Designing a minibinder against a methylated-DNA--[protein]-cysteine S-methyltransferase

The target was methylated-DNA--[protein]-cysteine S-methyltransferase from Campylobacterota.

Target sequence: MELYRDYFKSPVGLLEVVADEESILEIGLVKEVSPALTNELTALGMRWLESYFAGKPMALGLPLRPASTPFLEKVREAVMRIDFGECRSYKDIAKIVGSPKAYRAVAMAMKRNPYMIYVPCHRVVGLGGIGGYTPGVEIKKRLLEFEKCESINL

Starting minibinder: SEEARTQLRAIKIHLRVLRRRVARARRRGASEEAIRRLIRRQRSSIQFRLALRQVLKNPVIRREYRKLMQ

Predicted structure:
Amino acid sequence: MELYRDYFKSPVGLLEVVADEESILEIGLVKEVSPALTNELTALGMRWLESYFAGKPMALGLPLRPASTPFLEKVREAVMRIDFGECRSYKDIAKIVGSPKAYRAVAMAMKRNPYMIYVPCHRVVGLGGIGGYTPGVEIKKRLLEFEKCESINL
Amino acid sequence: SEEARTQLRAIKIHLRVLRRRVARARRRGASEEAIRRLIRRQRSSIQFRLALRQVLKNPVIRREYRKLMQ
Repeated sequence: MELYRDYFKSPVGLLEVVADEESILEIGLVKEVSPALTNELTALGMRWLESYFAGKPMALGLPLRPASTPFLEKVREAVMRIDFGECRSYKDIAKIVGSPKAYRAVAMAMKRNPYMIYVPCHRVVGLGGIGGYTPGVEIKKRLLEFEKCESINL
Repeated sequence: SEEARTQLRAIKIHLRVLRRRVARARRRGASEEAIRRLIRRQRSSIQFRLALRQVLKNPVIRREYRKLMQ
């Protein structure tokens, strides 16, 4: 299986899009560019990231690898419906996926999200504070500030 | 517009990938029911629906999409 990669210099760091011939596999922060081949999927990822950091994320369905379980797919879908500049709580997401007491499992699903920014788990916060974020809480803060998230300072 | 062309490109990629997955499943001996389920799952995904969102507002592009889905 051949992998394709491309890189986006962003205000929050260097982003890498990894794809195979059928799916984008990962979007995440890296320390440096590596020499790599690109394909149509990495190009779509670049176009989407460009639109996001222009402040007007394109309504674009990137071809993603399916999540490993039906529960994780439900969580991904619920998170992807959170609009730019809006936030939801972990409890809100648990309610939406039909398991209102499963907010710890929702939080674990967020920790395992392979698609930084595109699956916008940075928009999911705790009722008492910002919550965790695998790339780092400072990056979560910067993304929410960039989006002008109205509820972050309650 | 440039945004609509990008969205159409994403739809074309989703459909090409779907066709490859169907062909692979048929070579492995999948039943027609399994093939229909695979197609239904792909078309109901949020990624596929997002790829369609803006394109379906254009009647010419919508017709082109419907031909591709036959």

All structures and outcomes below were predicted by computation, and none was measured.

The first mutant changed binder arginine 24, which formed a salt bridge with target Glu22, to lysine. It was predicted to keep about the same affinity, so the starting sequence remained the working design. Lys24 made no steady contact, suggesting that this bridge contributed little.

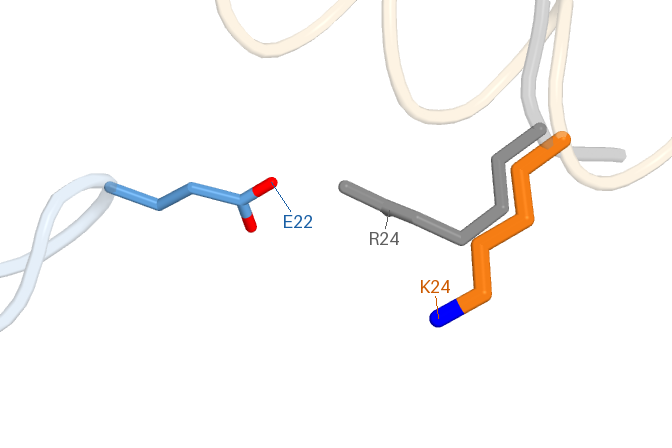
Arginine 24 to lysine near target Glu22, with the old side chain gray, the new one orange and the target's residues blue. The close-ups each come from a single predicted structure, whose polar contacts are dashed; the description keeps to bonds found in a majority of the models.

Next came valine 17 to isoleucine, arginine 24 to glutamine and glutamine 54 to lysine. Val17 had rested against target Glu22, Arg24 had paired with it, and Gln54 had no regular partner. This mutant ranked higher in predicted binding and became the working design. Ile17 reached target Pro63 as well as Glu22, Lys54 met target Ala59, and Gln24 gave up the bridge. The added packing may have helped, but no substitution was tested alone.

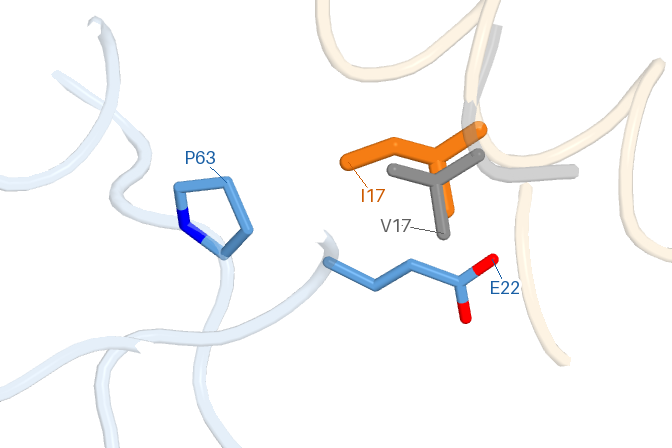
Valine 17 to isoleucine, with target Glu22 and Pro63.

Leucine 50, lying against target Met80 and Arg81 from the binder's third helix, was changed to asparagine. Predicted binding suffered badly, and leucine stayed. The mutant could not be placed reliably on the target, probably because a short polar amide was a poor replacement for a hydrophobic contact.

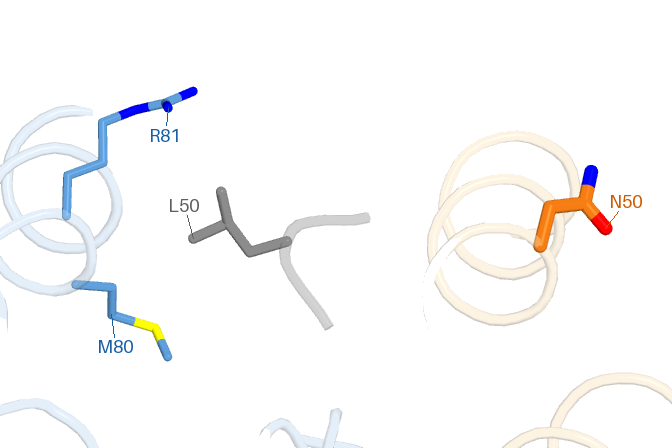
Leucine 50 to asparagine, overlaid on the earlier design's pose, with target Met80 and Arg81.

In the first helix, glutamate 2 to aspartate was combined with alanine 10 to aspartate and isoleucine 13 to leucine. Glu2 had grazed target Arg47, Ala10 had touched target Leu44 and Leu60, and Ile13 had met target Glu40, Leu41 and Leu44. Modelled binding worsened sharply, and the set was dropped. Leu13 kept the same partners and Asp10 gained a salt bridge to target Arg47, but the binder shifted and its Thr6 lost target Met58 and Leu60. A charge beside two leucines may have cost more than the bridge returned.

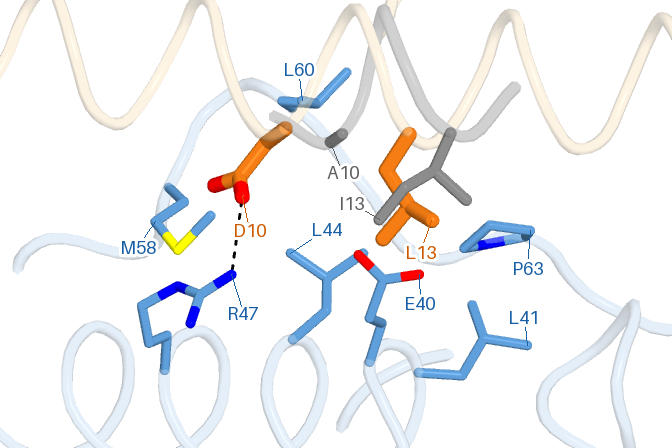
Isoleucine 13 to leucine and alanine 10 to aspartate, with target residues including Leu44, Arg47 and Leu60.

Isoleucine 46, which contacted target Glu77, was then changed to proline. The computed interaction gained strength, and proline joined the working design. Pro46 sat against target Glu73, Arg76 and Glu77. Its compact ring may have fitted this helical surface better, or its rigidity may have favored a useful backbone shape.

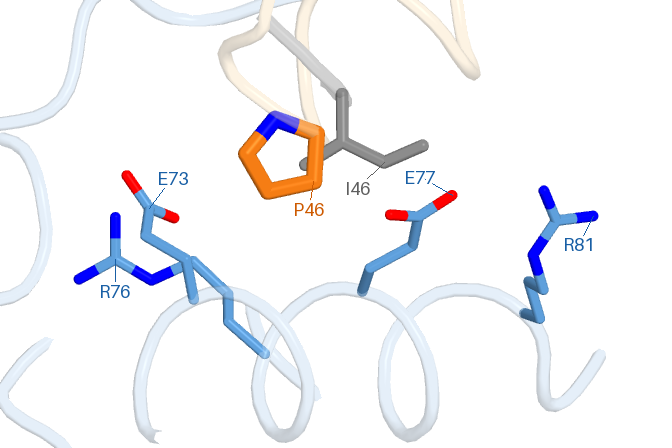
Isoleucine 46 to proline, with target Glu73, Arg76, Glu77 and Arg81.

Threonine 6 to serine altered a residue nestled among target Arg47, Met58 and Leu60. The mutant was predicted to lose much affinity and was not kept. Ser6 only brushed target Met58, the pose moved, and binder Gln7 traded its backbone hydrogen bond from target Ala59 to Leu60. Serine lacks only threonine's methyl group, so that methyl probably helped seat the helix.

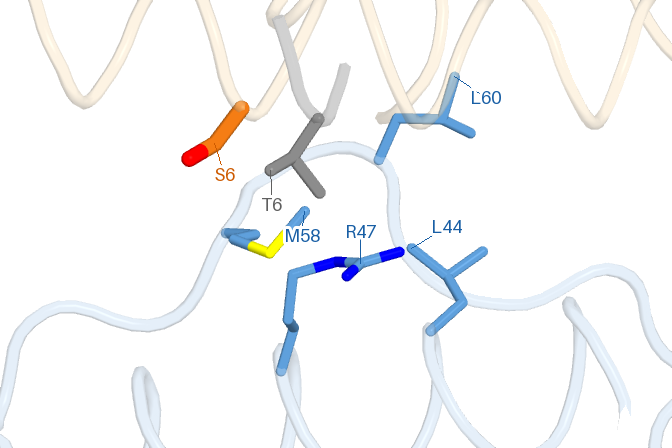
Threonine 6 to serine, with target Leu44, Arg47, Met58 and Leu60.

The next mutant carried glutamate 2 to isoleucine, phenylalanine 48 to lysine and leucine 50 to isoleucine. Glu2 by now formed a salt bridge with target Arg47, Phe48 skimmed target Gly61, and Leu50 lay against target Met80 and Arg81. In predicted binding it ranked far below the working design and was discarded. Ile50 kept its partners and Lys48 stayed marginal, while Ile2 could not form the bridge. That loss may have mattered, along with binder Ala10 and Ile17 leaving target Leu60 and Pro63, respectively.

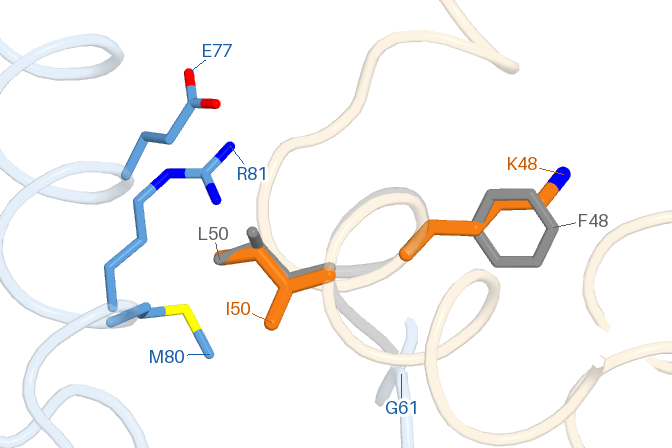
Leucine 50 to isoleucine and phenylalanine 48 to lysine, with target Gly61, Glu77, Met80 and Arg81.

Phenylalanine 48 to serine, leucine 50 to tryptophan and lysine 54 to asparagine followed. On the target, Phe48 had grazed Gly61, Leu50 had met Met80 and Arg81, and Lys54 had met Ala59. Computed binding suffered heavily, so none was retained. Ser48 had no steady partner, Trp50 and Asn54 made only glancing contacts, and binder Gln47 lost its hydrogen bond to the backbone of target Leu62. Tryptophan may have been too bulky to let the helix settle.

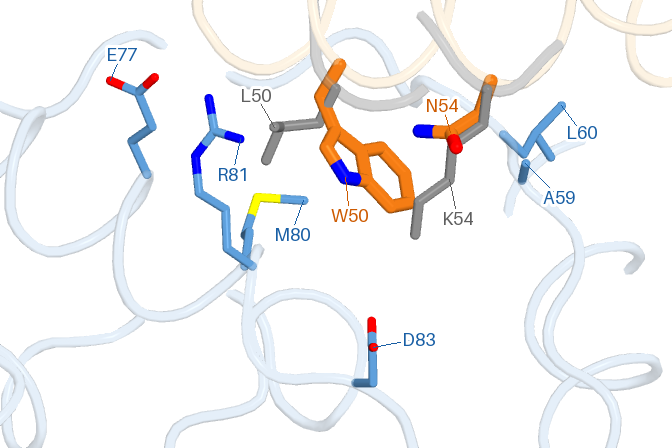
Leucine 50 to tryptophan and lysine 54 to asparagine, with target residues including Ala59, Leu60, Met80 and Arg81.

Lysine 57, which had no lasting contact with the target, was changed to alanine. Predicted binding worsened greatly, and lysine stayed. Ala57 made no lasting contact either, so the contacts did not explain the result.

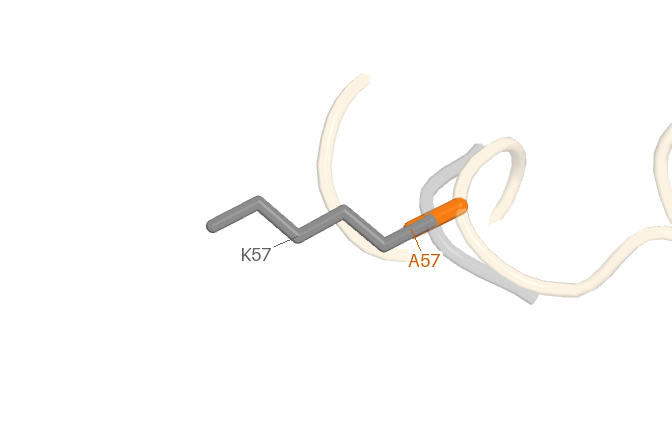
Lysine 57 to alanine, with no target residue near enough to draw.

Alanine 10 to glutamine came with glutamine 47 to asparagine and phenylalanine 48 to threonine. Ala10 had touched target Leu44 and Leu60, and Phe48 had skimmed target Gly61. Gln47 had hydrogen bonded to the target's Leu62 backbone and leaned on its Leu64, Met80 and Tyr118. The modelled interaction lost much of its strength, and the mutant was set aside. Gln10 and Asn47 added hydrogen bonds to target Gly61 and Tyr118, respectively, while Thr48 had no steady partner. However, Asn47 no longer reached target Met80, and binder Gln7 lost its bond to target Ala59. The new bonds may not have repaid the cost of removing polar groups from water.

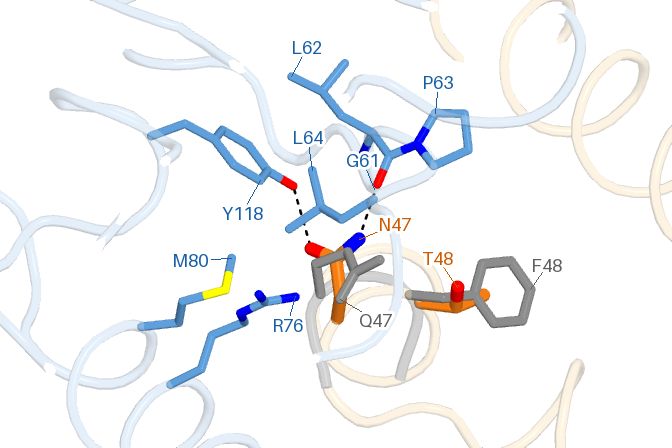
Glutamine 47 to asparagine and phenylalanine 48 to threonine, with target residues including Gly61, Leu62, Leu64 and Tyr118.

Leucine 50 to isoleucine was then tried alone, at the contact with target Met80 and Arg81. Affinity was predicted to stay about level, and the working design kept leucine. Ile50 held both contacts, as might be expected from a similarly sized hydrophobic residue. The earlier loss with this substitution therefore probably involved its companions at positions 2 or 48.

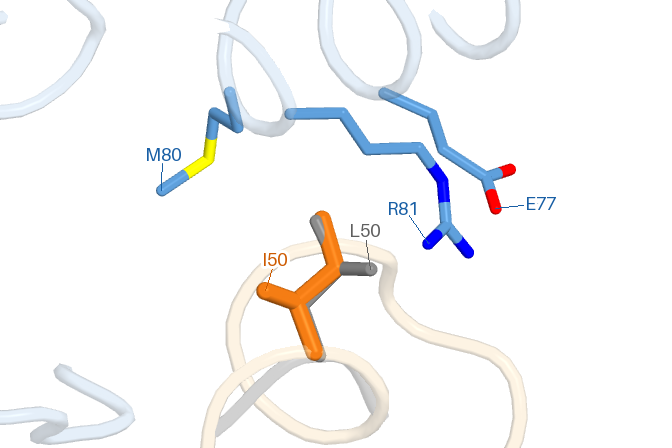
Leucine 50 to isoleucine, with target Glu77, Met80 and Arg81.

Another mutant combined alanine 10 to glutamate, phenylalanine 48 to leucine and arginine 53 to glutamate. Ala10 had sat against target Leu44 and Leu60, Phe48 at the edge of target Gly61, and Arg53 near the like charge of target Arg81. It ranked far below the working design in predicted binding and was dropped. No reliable pose emerged, leaving no contacts to interpret, though a carboxylate beside the target's leucines was again a plausible cause.

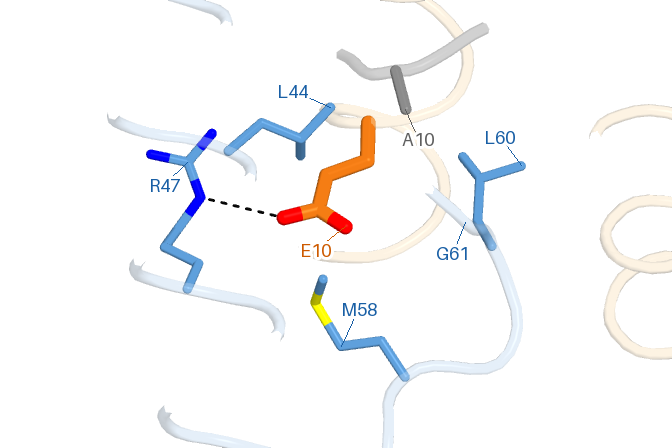
Alanine 10 to glutamate, with target residues including Leu44, Arg47 and Leu60.

Glutamine 7 to histidine, arginine 16 to isoleucine and arginine 53 to leucine came next. Gln7 had hydrogen bonded to the backbone of target Ala59, Arg16 had bridged to target Glu40, and Arg53 had lain near target Arg81. Modelled binding suffered severely, and the working design stood. His7 rested on target Leu60 without the hydrogen bond, Ile16 and Leu53 had no steady partners, and binder Arg20 and Gln47 lost their respective bonds to target Glu22 and Leu62. These polar losses probably outweighed any relief from charge repulsion.

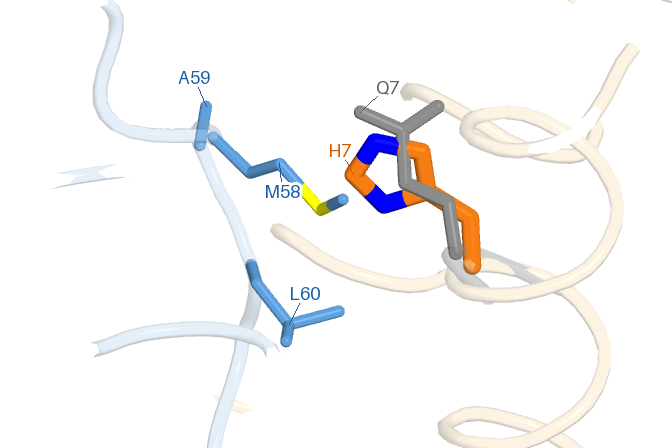
Glutamine 7 to histidine, with target Met58, Ala59 and Leu60.

Arginine 9 to leucine was tried with alanine 10 to valine and isoleucine 13 to alanine. On the target, Arg9 had brushed Leu44, Ala10 had touched Leu44 and Leu60, and Ile13 had touched Glu40 and Leu44. Predicted binding improved, and all three entered the working design. Val10 added target Gly61 to the two leucines, while Leu9 and Ala13 made only light contact. Binder Thr6 and Arg16 gained hydrogen bonds to target Arg47 and the Glu21 backbone, respectively, although the third helix lost some contacts. More hydrophobic bulk at 10 with less at 13 may have seated the first helix better, but the effects were not separated.

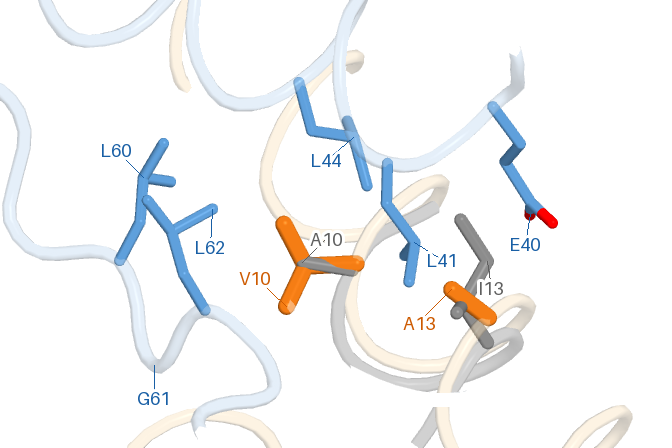
Alanine 10 to valine and isoleucine 13 to alanine, with target residues including Glu40, Leu44, Leu60 and Gly61.

Proline 46, now resting on target Glu77, was changed to methionine. The computed interaction lost strength, so proline stayed. Met46 touched the same residue without adding a partner, and binder Arg20 lost its packing against target Glu22. This fitted a preference for a compact, rigid residue at 46.

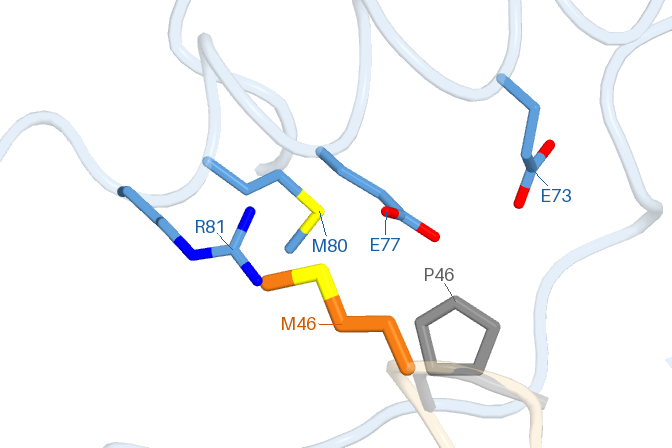
Proline 46 to methionine, with target Glu73, Glu77, Met80 and Arg81.

Proline 46 to methionine was also combined with glutamine 24 to arginine and leucine 50 to isoleucine. Pro46 had touched target Glu77, Gln24 had grazed target Glu22, and Leu50 by now lay against target Leu60 and Gly61. The mutant was predicted to lose affinity and was not kept. Arg24 restored the bridge to target Glu22, Met46 added target Met80, and Ile50 kept leucine's partners, but binder Arg49 approached the like charge of target Arg81. Losing proline was the likeliest cause, since that alone had lowered predicted binding.

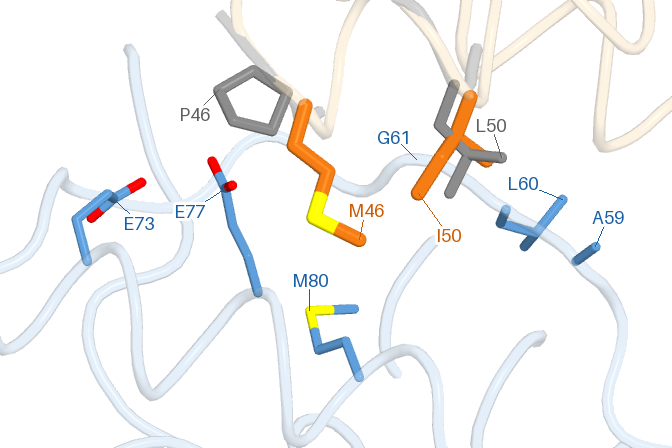
Leucine 50 to isoleucine and proline 46 to methionine, with target residues including Leu60, Gly61, Glu77 and Met80.

The best design overall differed from the start by Leu9, Val10, Ala13, Ile17, Gln24, Pro46 and Lys54. It ranked far above the start in predicted binding, with a confidently modelled interface.

Final sequence: SEEARTQLLVIKAHLRILRRRVAQARRRGASEEAIRRLIRRQRSSPQFRLALRKVLKNPVIRREYRKLMQ

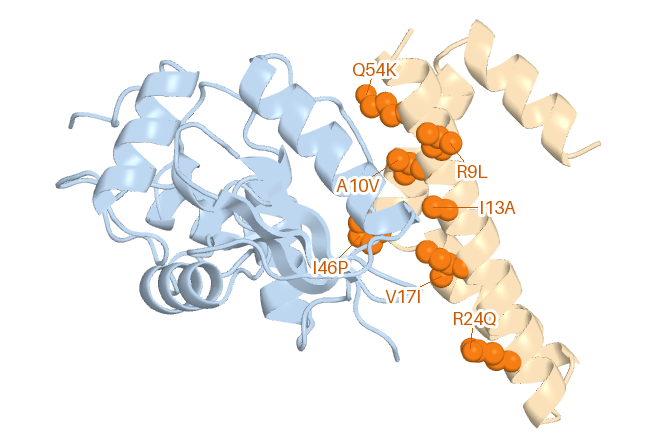
The final complex, with the target pale blue, the binder pale orange and side chains that differ from the start as orange spheres.

The predictions favored a binder that gripped the target's loop from Met58 to Leu64 with two helices. Single substitutions supported threonine at binder position 6, proline at 46, and leucine or isoleucine at 50. Combined changes suggested a small hydrophobic residue at 10, isoleucine at 17 and lysine at 54. Binder Gln7, His14 and Gln47 supplied hydrogen bonds to the loop's backbone. Around them, binder Glu2 paired with target Arg47, Arg16 with target Glu40, and Arg20 and Arg21 with target Glu22.

The predictions disfavored serine at 6, methionine at 46, asparagine at 50 and, for unclear reasons, alanine at 57. Acidic or long polar residues at 10, tryptophan at 50, and replacements of Glu2, Gln7, Arg16, Gln47, Phe48 or Arg53 also looked worth avoiding, though these were tested only alongside other substitutions.